The target is the phosphate regulon transcriptional regulatory protein PhoB: MGADDYITKPFSPRELVARLKAVLRRAGPTDGEAPIEVGGLLLDPISHRVTIDGKPAEMGPTEYRLLQFFMTHQERAYTRGQLLDQVWGGNVYVEERTVDVHIRRLRKALGDAYENLVQTVRGTGYRFSTKS

The starting minibinder: SNLSPAQRAFLRRTLRMLRAMNREMLDVLDRKFDAEAAAGGKEPENGSDNENEPDPEKLSYKAAGRRLDAIEEAIEMVQRALQ

Predicted structure:
Amino acid sequence: MGADDYITKPFSPRELVARLKAVLRRAGPTDGEAPIEVGGLLLDPISHRVTIDGKPAEMGPTEYRLLQFFMTHQERAYTRGQLLDQVWGGNVYVEERTVDVHIRRLRKALGDAYENLVQTVRGTGYRFSTKS
Amino acid sequence: SNLSPAQRAFLRRTLRMLRAMNREMLDVLDRKFDAEAAAGGKEPENGSDNENEPDPEKLSYKAAGRRLDAIEEAIEMVQRALQ
């Protein structure tokens, strides 16, 4: 409760609860506010920022969502169709090779040091992995 | 859906155009990646940052990416309207 929101009349418990709920609703429910980190690659879900070894990594909105999905679902191979459903949404009818282009964009954004975390799984699709 | 037949026809024509543009931009970006690989990982220097550039082959990597993103968003909007 901020000082500039101060009520000049005596507080009503119901009014105080309503104001607290409004403030808490603005913060919103969160389920993954902690930064996700792999080596020097850091993704901050609160600020929607990605850093590599402490430096900002610029990427498109689709690359950010793709990276976030991978970093929260490591060591699992996904088909292009599964990635379309999870990252683009199930109602978007684009060609599956769209995934391939966005993977290449993501690898470029990660640079030489971290592009190898996004691996091609021949015959299946893609995987995010710290293992070879 | 409450779309008239004329509105549906217009949206379907728009979607076909957007899909053709999408394929074109995927090809443009593939060629930029292939050119970068052939140049030892160096991005070509002389692309246009004008997002209204009529020749997509002339776009910078970043501008081509932004156009692809916009086309995909437009496809989603039109597809949702047709449902």

Every structure and binding outcome here is a computed prediction, not a measurement.

In the binder, L29 rests against target V101, while Q79 touches target Y93 and hydrogen-bonds to its backbone. What does L29M+Q79S do?

It gives a far better predicted binder, which becomes the current lead. M29 reaches target R105 as well as V101, and the shorter S79 keeps both interactions with Y93. Methionine's longer, flexible chain may fill the space better, though neither mutation is tested alone.

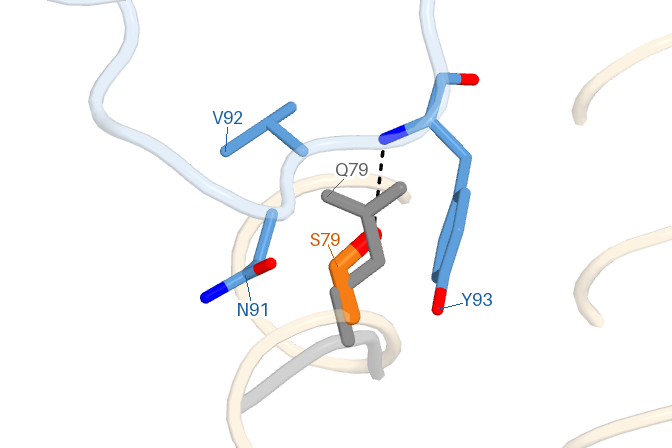
Q79S near target N91, V92 and Y93, with the old side chain overlaid in gray, the new one in orange and the target in blue. These views use one predicted model apiece and draw its polar contacts as dashes; the text goes by what most predictions agree on, which may be fewer bonds.

Binder R13 has no lasting target contact, and N52, in the binder's loop, only grazes target S12. How does R13E+N52E fare?

Predicted binding is about the same, so the current lead stays. Neither glutamate settles against the target, which probably explains why the added negative charge matters little.

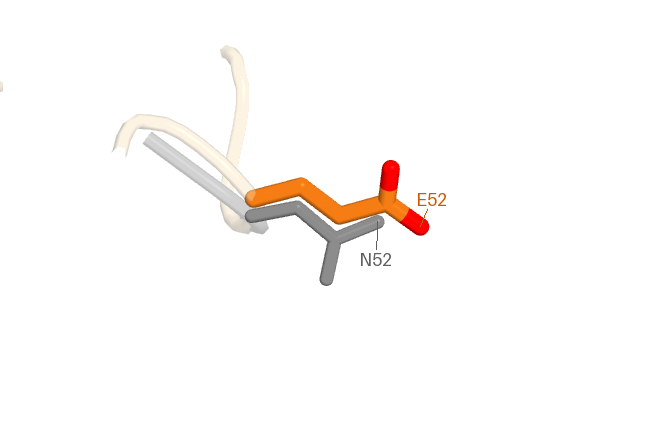
N52E in overlay, with no target residue close enough to draw.

Binder M29 lies against target V101 and R105, and S79 touches and hydrogen-bonds to target Y93. What follows from M29L+S79E?

This variant is a far poorer predicted binder. L29 reaches only V101, while E79 keeps the Y93 interactions and adds target V92. Elsewhere, binder L15 and Q83 lose their packing with target Y93 and N91, and R23 loses a backbone hydrogen bond to target R97. Shorter reach at 29 and a larger, charged residue at 79 could both contribute.

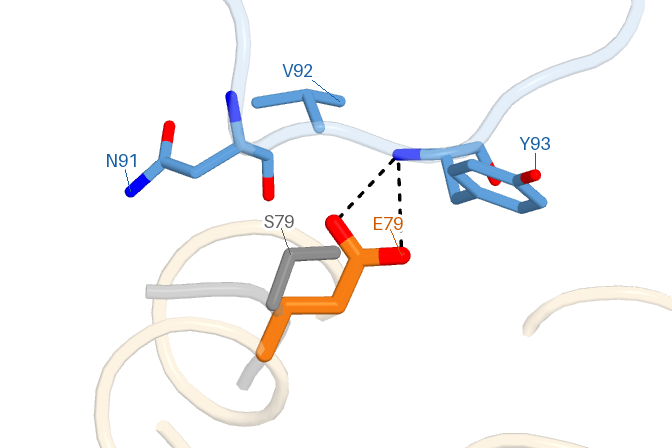
S79E beside target N91, V92 and Y93.

In the binder's second helix, Y61 leans on target K108, while P54 in the loop has no steady partner. Does P54A+Y61F change anything?

Yes, it makes a poorer predicted binder. F61 still meets K108 and A54 remains free, so the contacts do not explain the drop. Tyrosine's hydroxyl or proline's stiffening of the loop may matter.

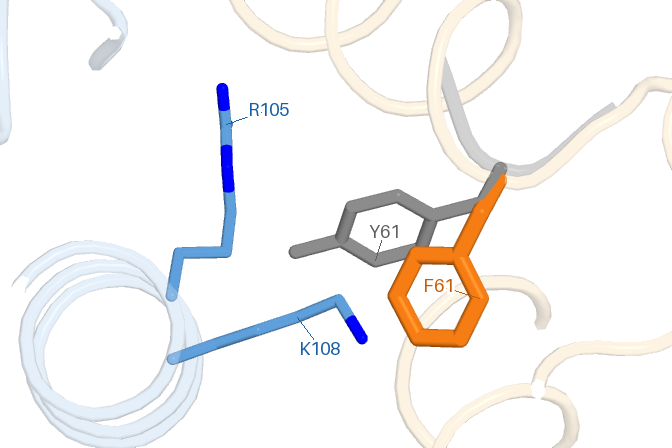
Y61F with target R105 and K108.

What about M29R+P54Y, which replaces the methionine against target V101 and R105 along with the same unengaged proline?

The result is a far poorer predicted binder, with no reliable placement on the target. Arginine at 29 would bring positive charge up against nonpolar V101 and positive R105, a plausible cause, although the loop mutation may contribute.

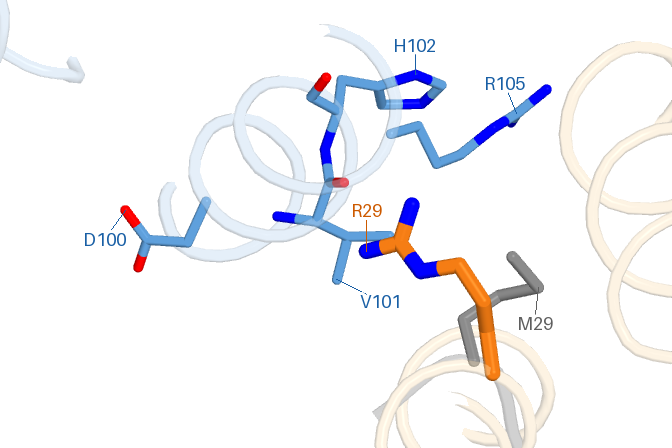
M29R laid onto the current lead's pose, near target D100, V101, H102 and R105.

Binder L15 touches target Y93, and the terminal Q83 touches and hydrogen-bonds to target N91. Where does L15F+Q83R rank?

It is a poorer predicted binder than the current lead. Both new residues touch the same partners, but the hydrogen bond to N91 disappears. So do binder R19's hydrogen bond to the Y93 backbone and binder R23's polar links to target E95 and R97. The bulkier side chains may disturb this network.

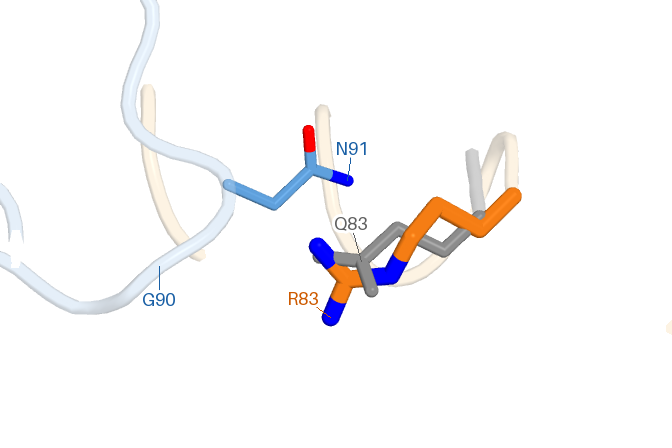
Q83R next to target G90 and N91.

Binder E36 forms a salt bridge with target K108, and E72 hydrogen-bonds to target W88 and H102. What happens with E36V+E72D?

A far poorer predicted binder results, and its pose is too uncertain to read. Aspartate keeps the charge but is one carbon shorter, perhaps too short to reach both rings. Valine also cannot form the salt bridge, and this round does not separate the two effects.

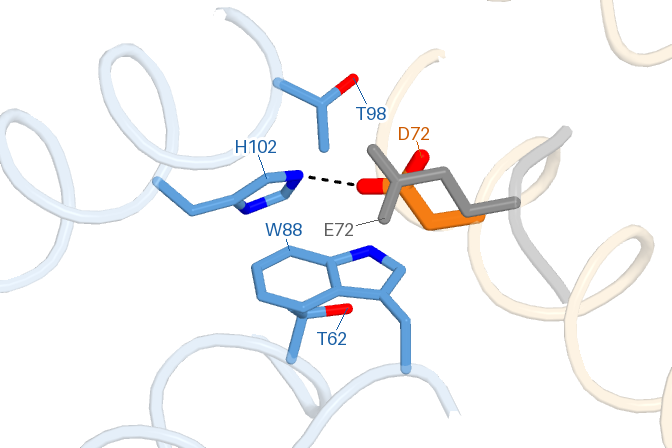
E72D among target T62, W88, T98 and H102.

In the binder's first helix, F33 lies along target R104 and R105, while M21 makes no lasting contact. How does M21V+F33Q compare?

It is a much poorer predicted binder. Q33 touches and hydrogen-bonds to target V101 and R104, V21 meets target P10, and binder R66 comes close to the like-charged target R14. New contacts need not be improvements: a polar amide probably covers the arginines' hydrocarbon stems less well than a hydrophobic group.

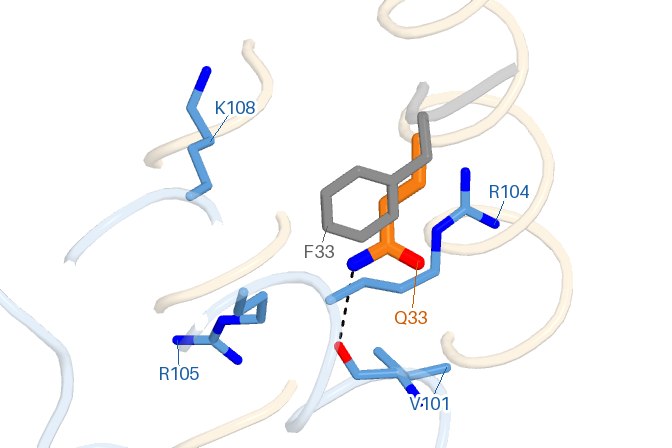
F33Q with target V101, R104, R105 and K108.

Binder F10 has no regular partner, and L15 sits against target Y93. What comes of F10R+L15Y?

The variant is neither a better nor a poorer predicted binder, and is set aside. R10 only brushes target D4, as Y15 does Y93. Binder L11 and E51 gain contacts with target Y6 and R14, perhaps offset by binder R66 approaching that arginine and Q83 losing its packing with target N91.

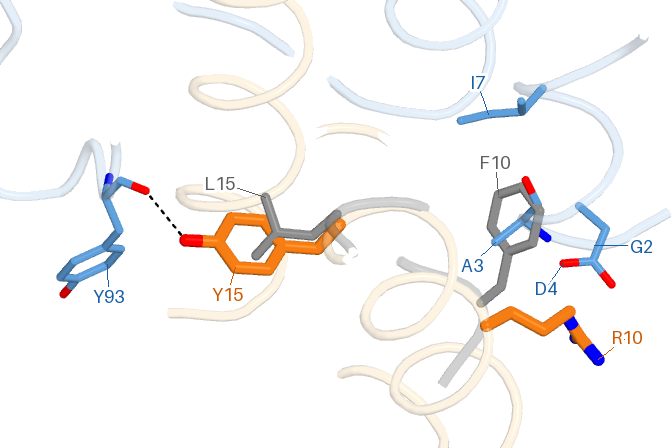
F10R+L15Y with target G2, A3, D4, I7 and Y93.

Binder N22 just skims target V94 and T98, and F33 covers target R104 and R105. What is the effect of N22H+F33L?

The pair yields a better predicted binder and is carried forward in the current lead. H22 settles against V94 and T98, L33 contacts target R104 and K108, and binder E36 gains packing with K108. Histidine may fill a gap left by asparagine while leucine keeps position 33 hydrophobic, but their separate shares are unknown.

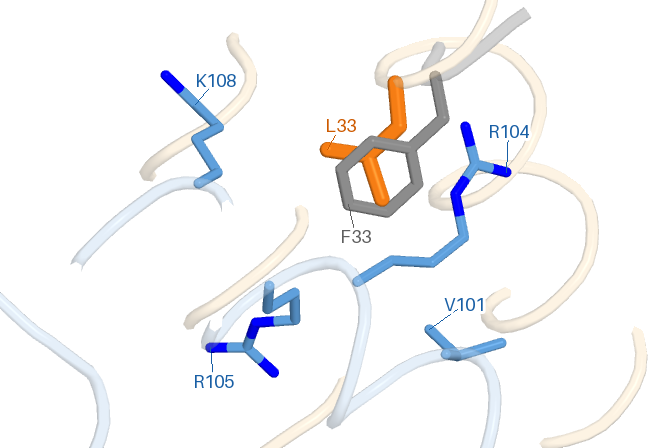
F33L beside target V101, R104, R105 and K108.

Binder Y61 and S79 rest on target K108 and Y93, respectively. How does Y61I+S79Q turn out?

This round produces a poorer predicted binder. I61 scarcely reaches K108. Q79 touches target V92 and Y93 and hydrogen-bonds to the Y93 backbone, but binder L15 loses its contact there. Removing the ring at 61 is a plausible cost, and glutamine may also shift the fit around Y93.

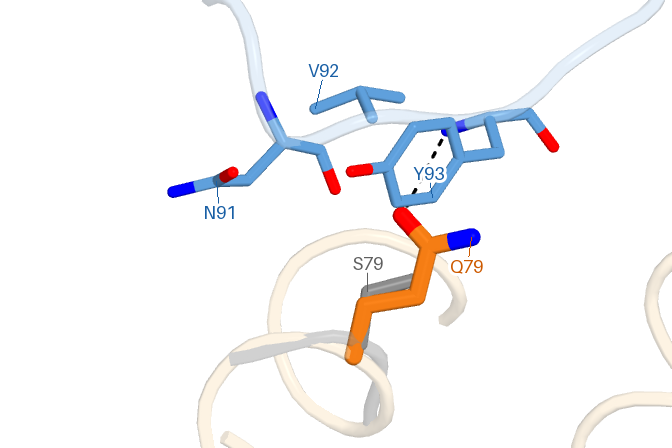
S79Q in overlay, near target N91, V92 and Y93.

Binder E36 lies against target K108 and pairs with its charge, while E76 touches target V92. What does E36I+E76A bring?

It is a better predicted binder and takes over as the current lead. I36 and A76 keep the same neighbors, and binder loop residue E43 gains packing and a salt bridge with K108, though R23 loses its backbone hydrogen bond to target R97. Nonpolar side chains likely suit valine and the stem of lysine, with E43 satisfying the lysine's charge.

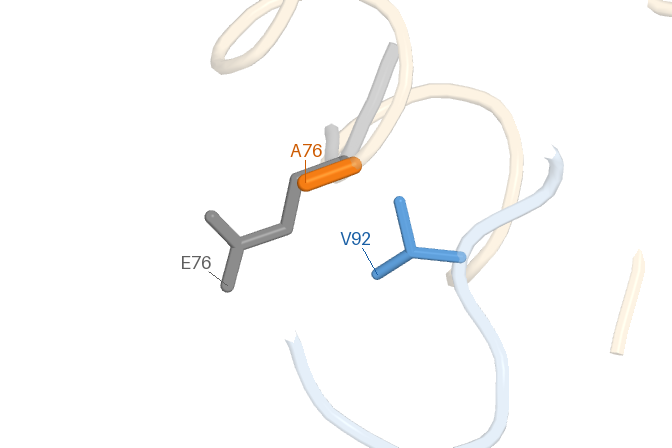
E76A next to target V92.

Binder L26 nestles among target R97, T98 and V101, and E72 hydrogen-bonds to target W88 and H102. What happens with L26H+E72Y?

The design becomes a far poorer predicted binder, and no trustworthy pose emerges. Histidine puts a polar ring where leucine fitted, and tyrosine replaces a carboxylate with a bulky neutral group. Either could disrupt the interface.

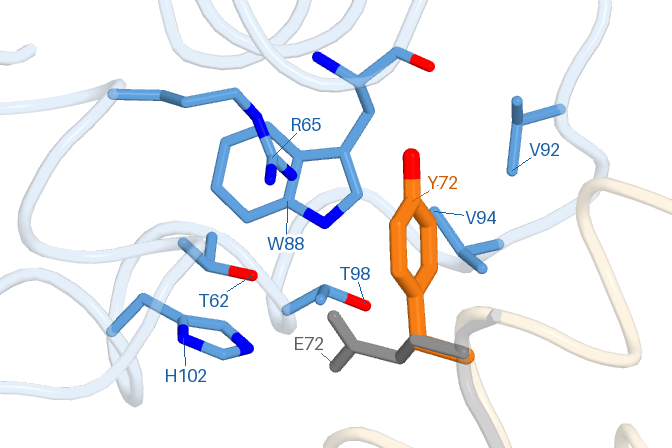
E72Y laid onto the current lead's pose, with target residues including W88, T98 and H102.

Binder D69 touches target P61 and forms a salt bridge with target R105, although it lies near the like-charged target E63. Binder I75 contacts target V94. How does D69G+I75A perform?

It too is a far poorer predicted binder. G69 holds no steady contact, A75 only grazes target V92 and V94, and binder S79 loses its hydrogen bond to target Y93. Contacts gained with target R97 and H102 apparently cannot replace the lost salt bridge and packing. Glycine may also loosen the helix.

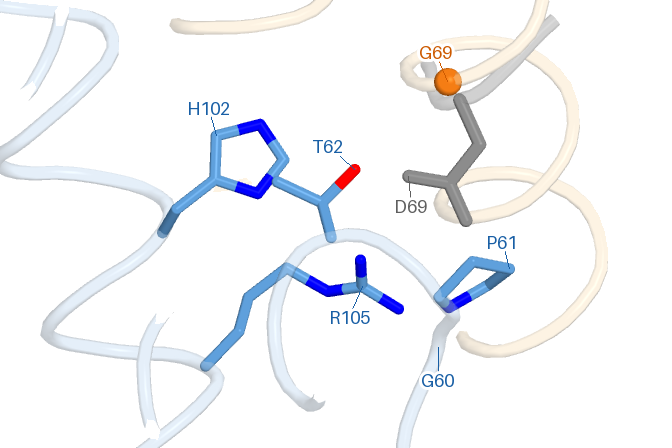
D69G with target G60, P61, T62, H102 and R105.

Neither E24 in the binder's first helix nor G47 in its loop steadily engages the target. Does E24R+G47A make a difference?

It is a comparable predicted binder, and the current lead stands. Both new residues remain unengaged. Binder E43 loses its interactions with target K108, suggesting that this salt bridge is dispensable.

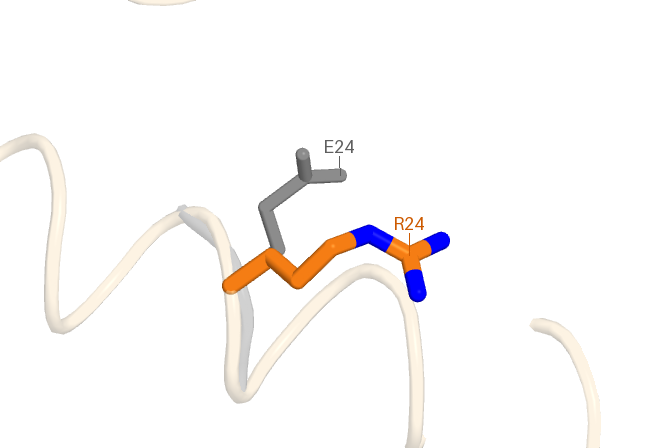
E24R in overlay, with no target residue near enough to show.

Binder P56 is a loop residue without a steady partner, and Y61 leans on target K108. What is the result of P56D+Y61I?

A poorer predicted binder emerges. Neither new residue maintains a target contact, and binder A76 loses target V92. Both rounds containing Y61I fare worse, which points toward the missing tyrosine without isolating it.

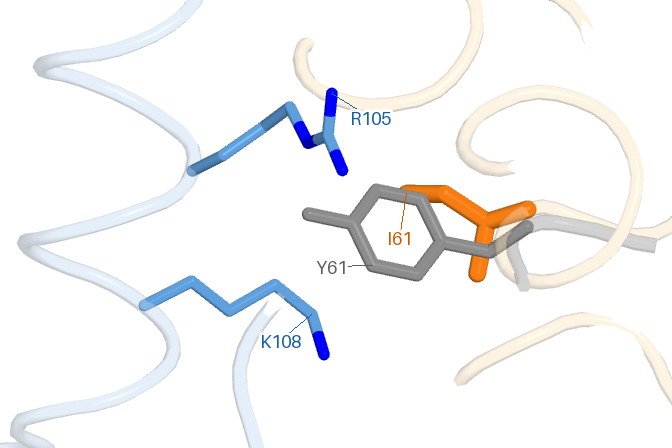
Y61I near target R105 and K108.

Binder L26 contacts target R97, T98 and V101, and Y61 contacts target K108. Where does L26H+Y61F land?

It is a far poorer predicted binder. F61 retains K108, but H26 loses T98, and binder R23 and M29 lose their packing with target E95 and V101. Y61F earlier accompanied a smaller drop, whereas both L26H variants fall steeply, so histidine at 26 is the likelier main cause.

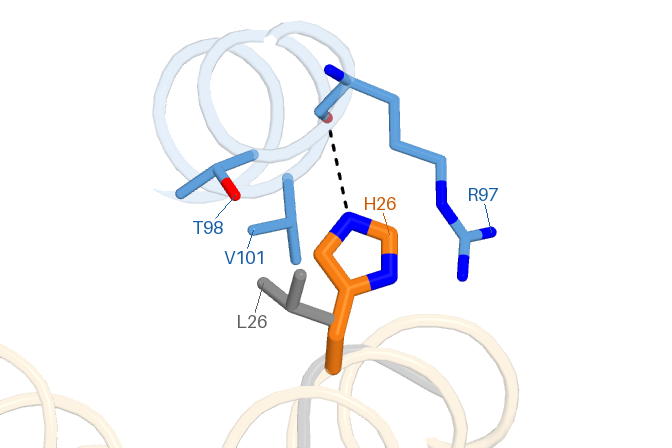
L26H in overlay, with target R97, T98 and V101.

The top-ranked design, a far better predicted binder than the start, carries N22H+L29M+F33L+E36I+E76A+Q79S: SNLSPAQRAFLRRTLRMLRAMHREMLDVMDRKLDAIAAAGGKEPENGSDNENEPDPEKLSYKAAGRRLDAIEEAIAMVSRALQ

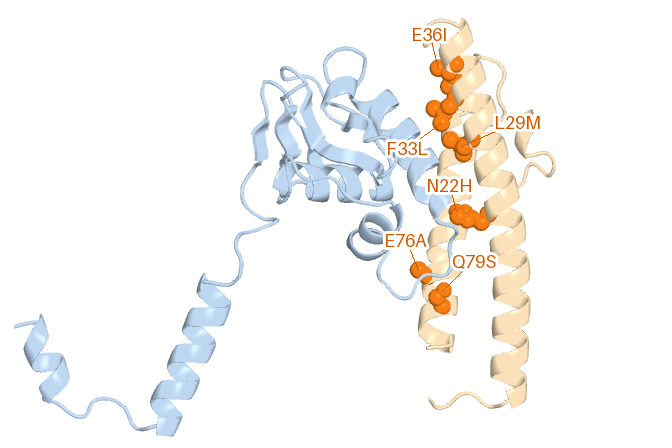
The whole final complex, with the target pale blue, the binder pale orange and side chains that differ from the start as orange spheres.

Against PhoB, the predictions favor a first helix that lays hydrophobic side chains over target V101 and the stems of the surrounding arginines and lysine: leucine at 26, methionine at 29, leucine at 33 and isoleucine at 36. Histidine at 22 extends the packing to target V94 and T98. Acidic binder residues border this patch, with D27, D30 and D34 pairing with target R97 and R104, though those three were never varied.

On the second helix, they favor tyrosine at 61 against target K108, aspartate at 69 for target R105, and glutamate at 72 for target W88 and H102. Binder I75 and the small A76 and S79 fit the target loop from V92 to V94, while Q83 hydrogen-bonds to target N91.

Because the mutations come in pairs, each preference is an inference. The predictions argue against polar or charged replacements at 26, 29 and 33, a shorter or bulkier residue at 72, trimming 69 and 75 together, and giving up the tyrosine at 61.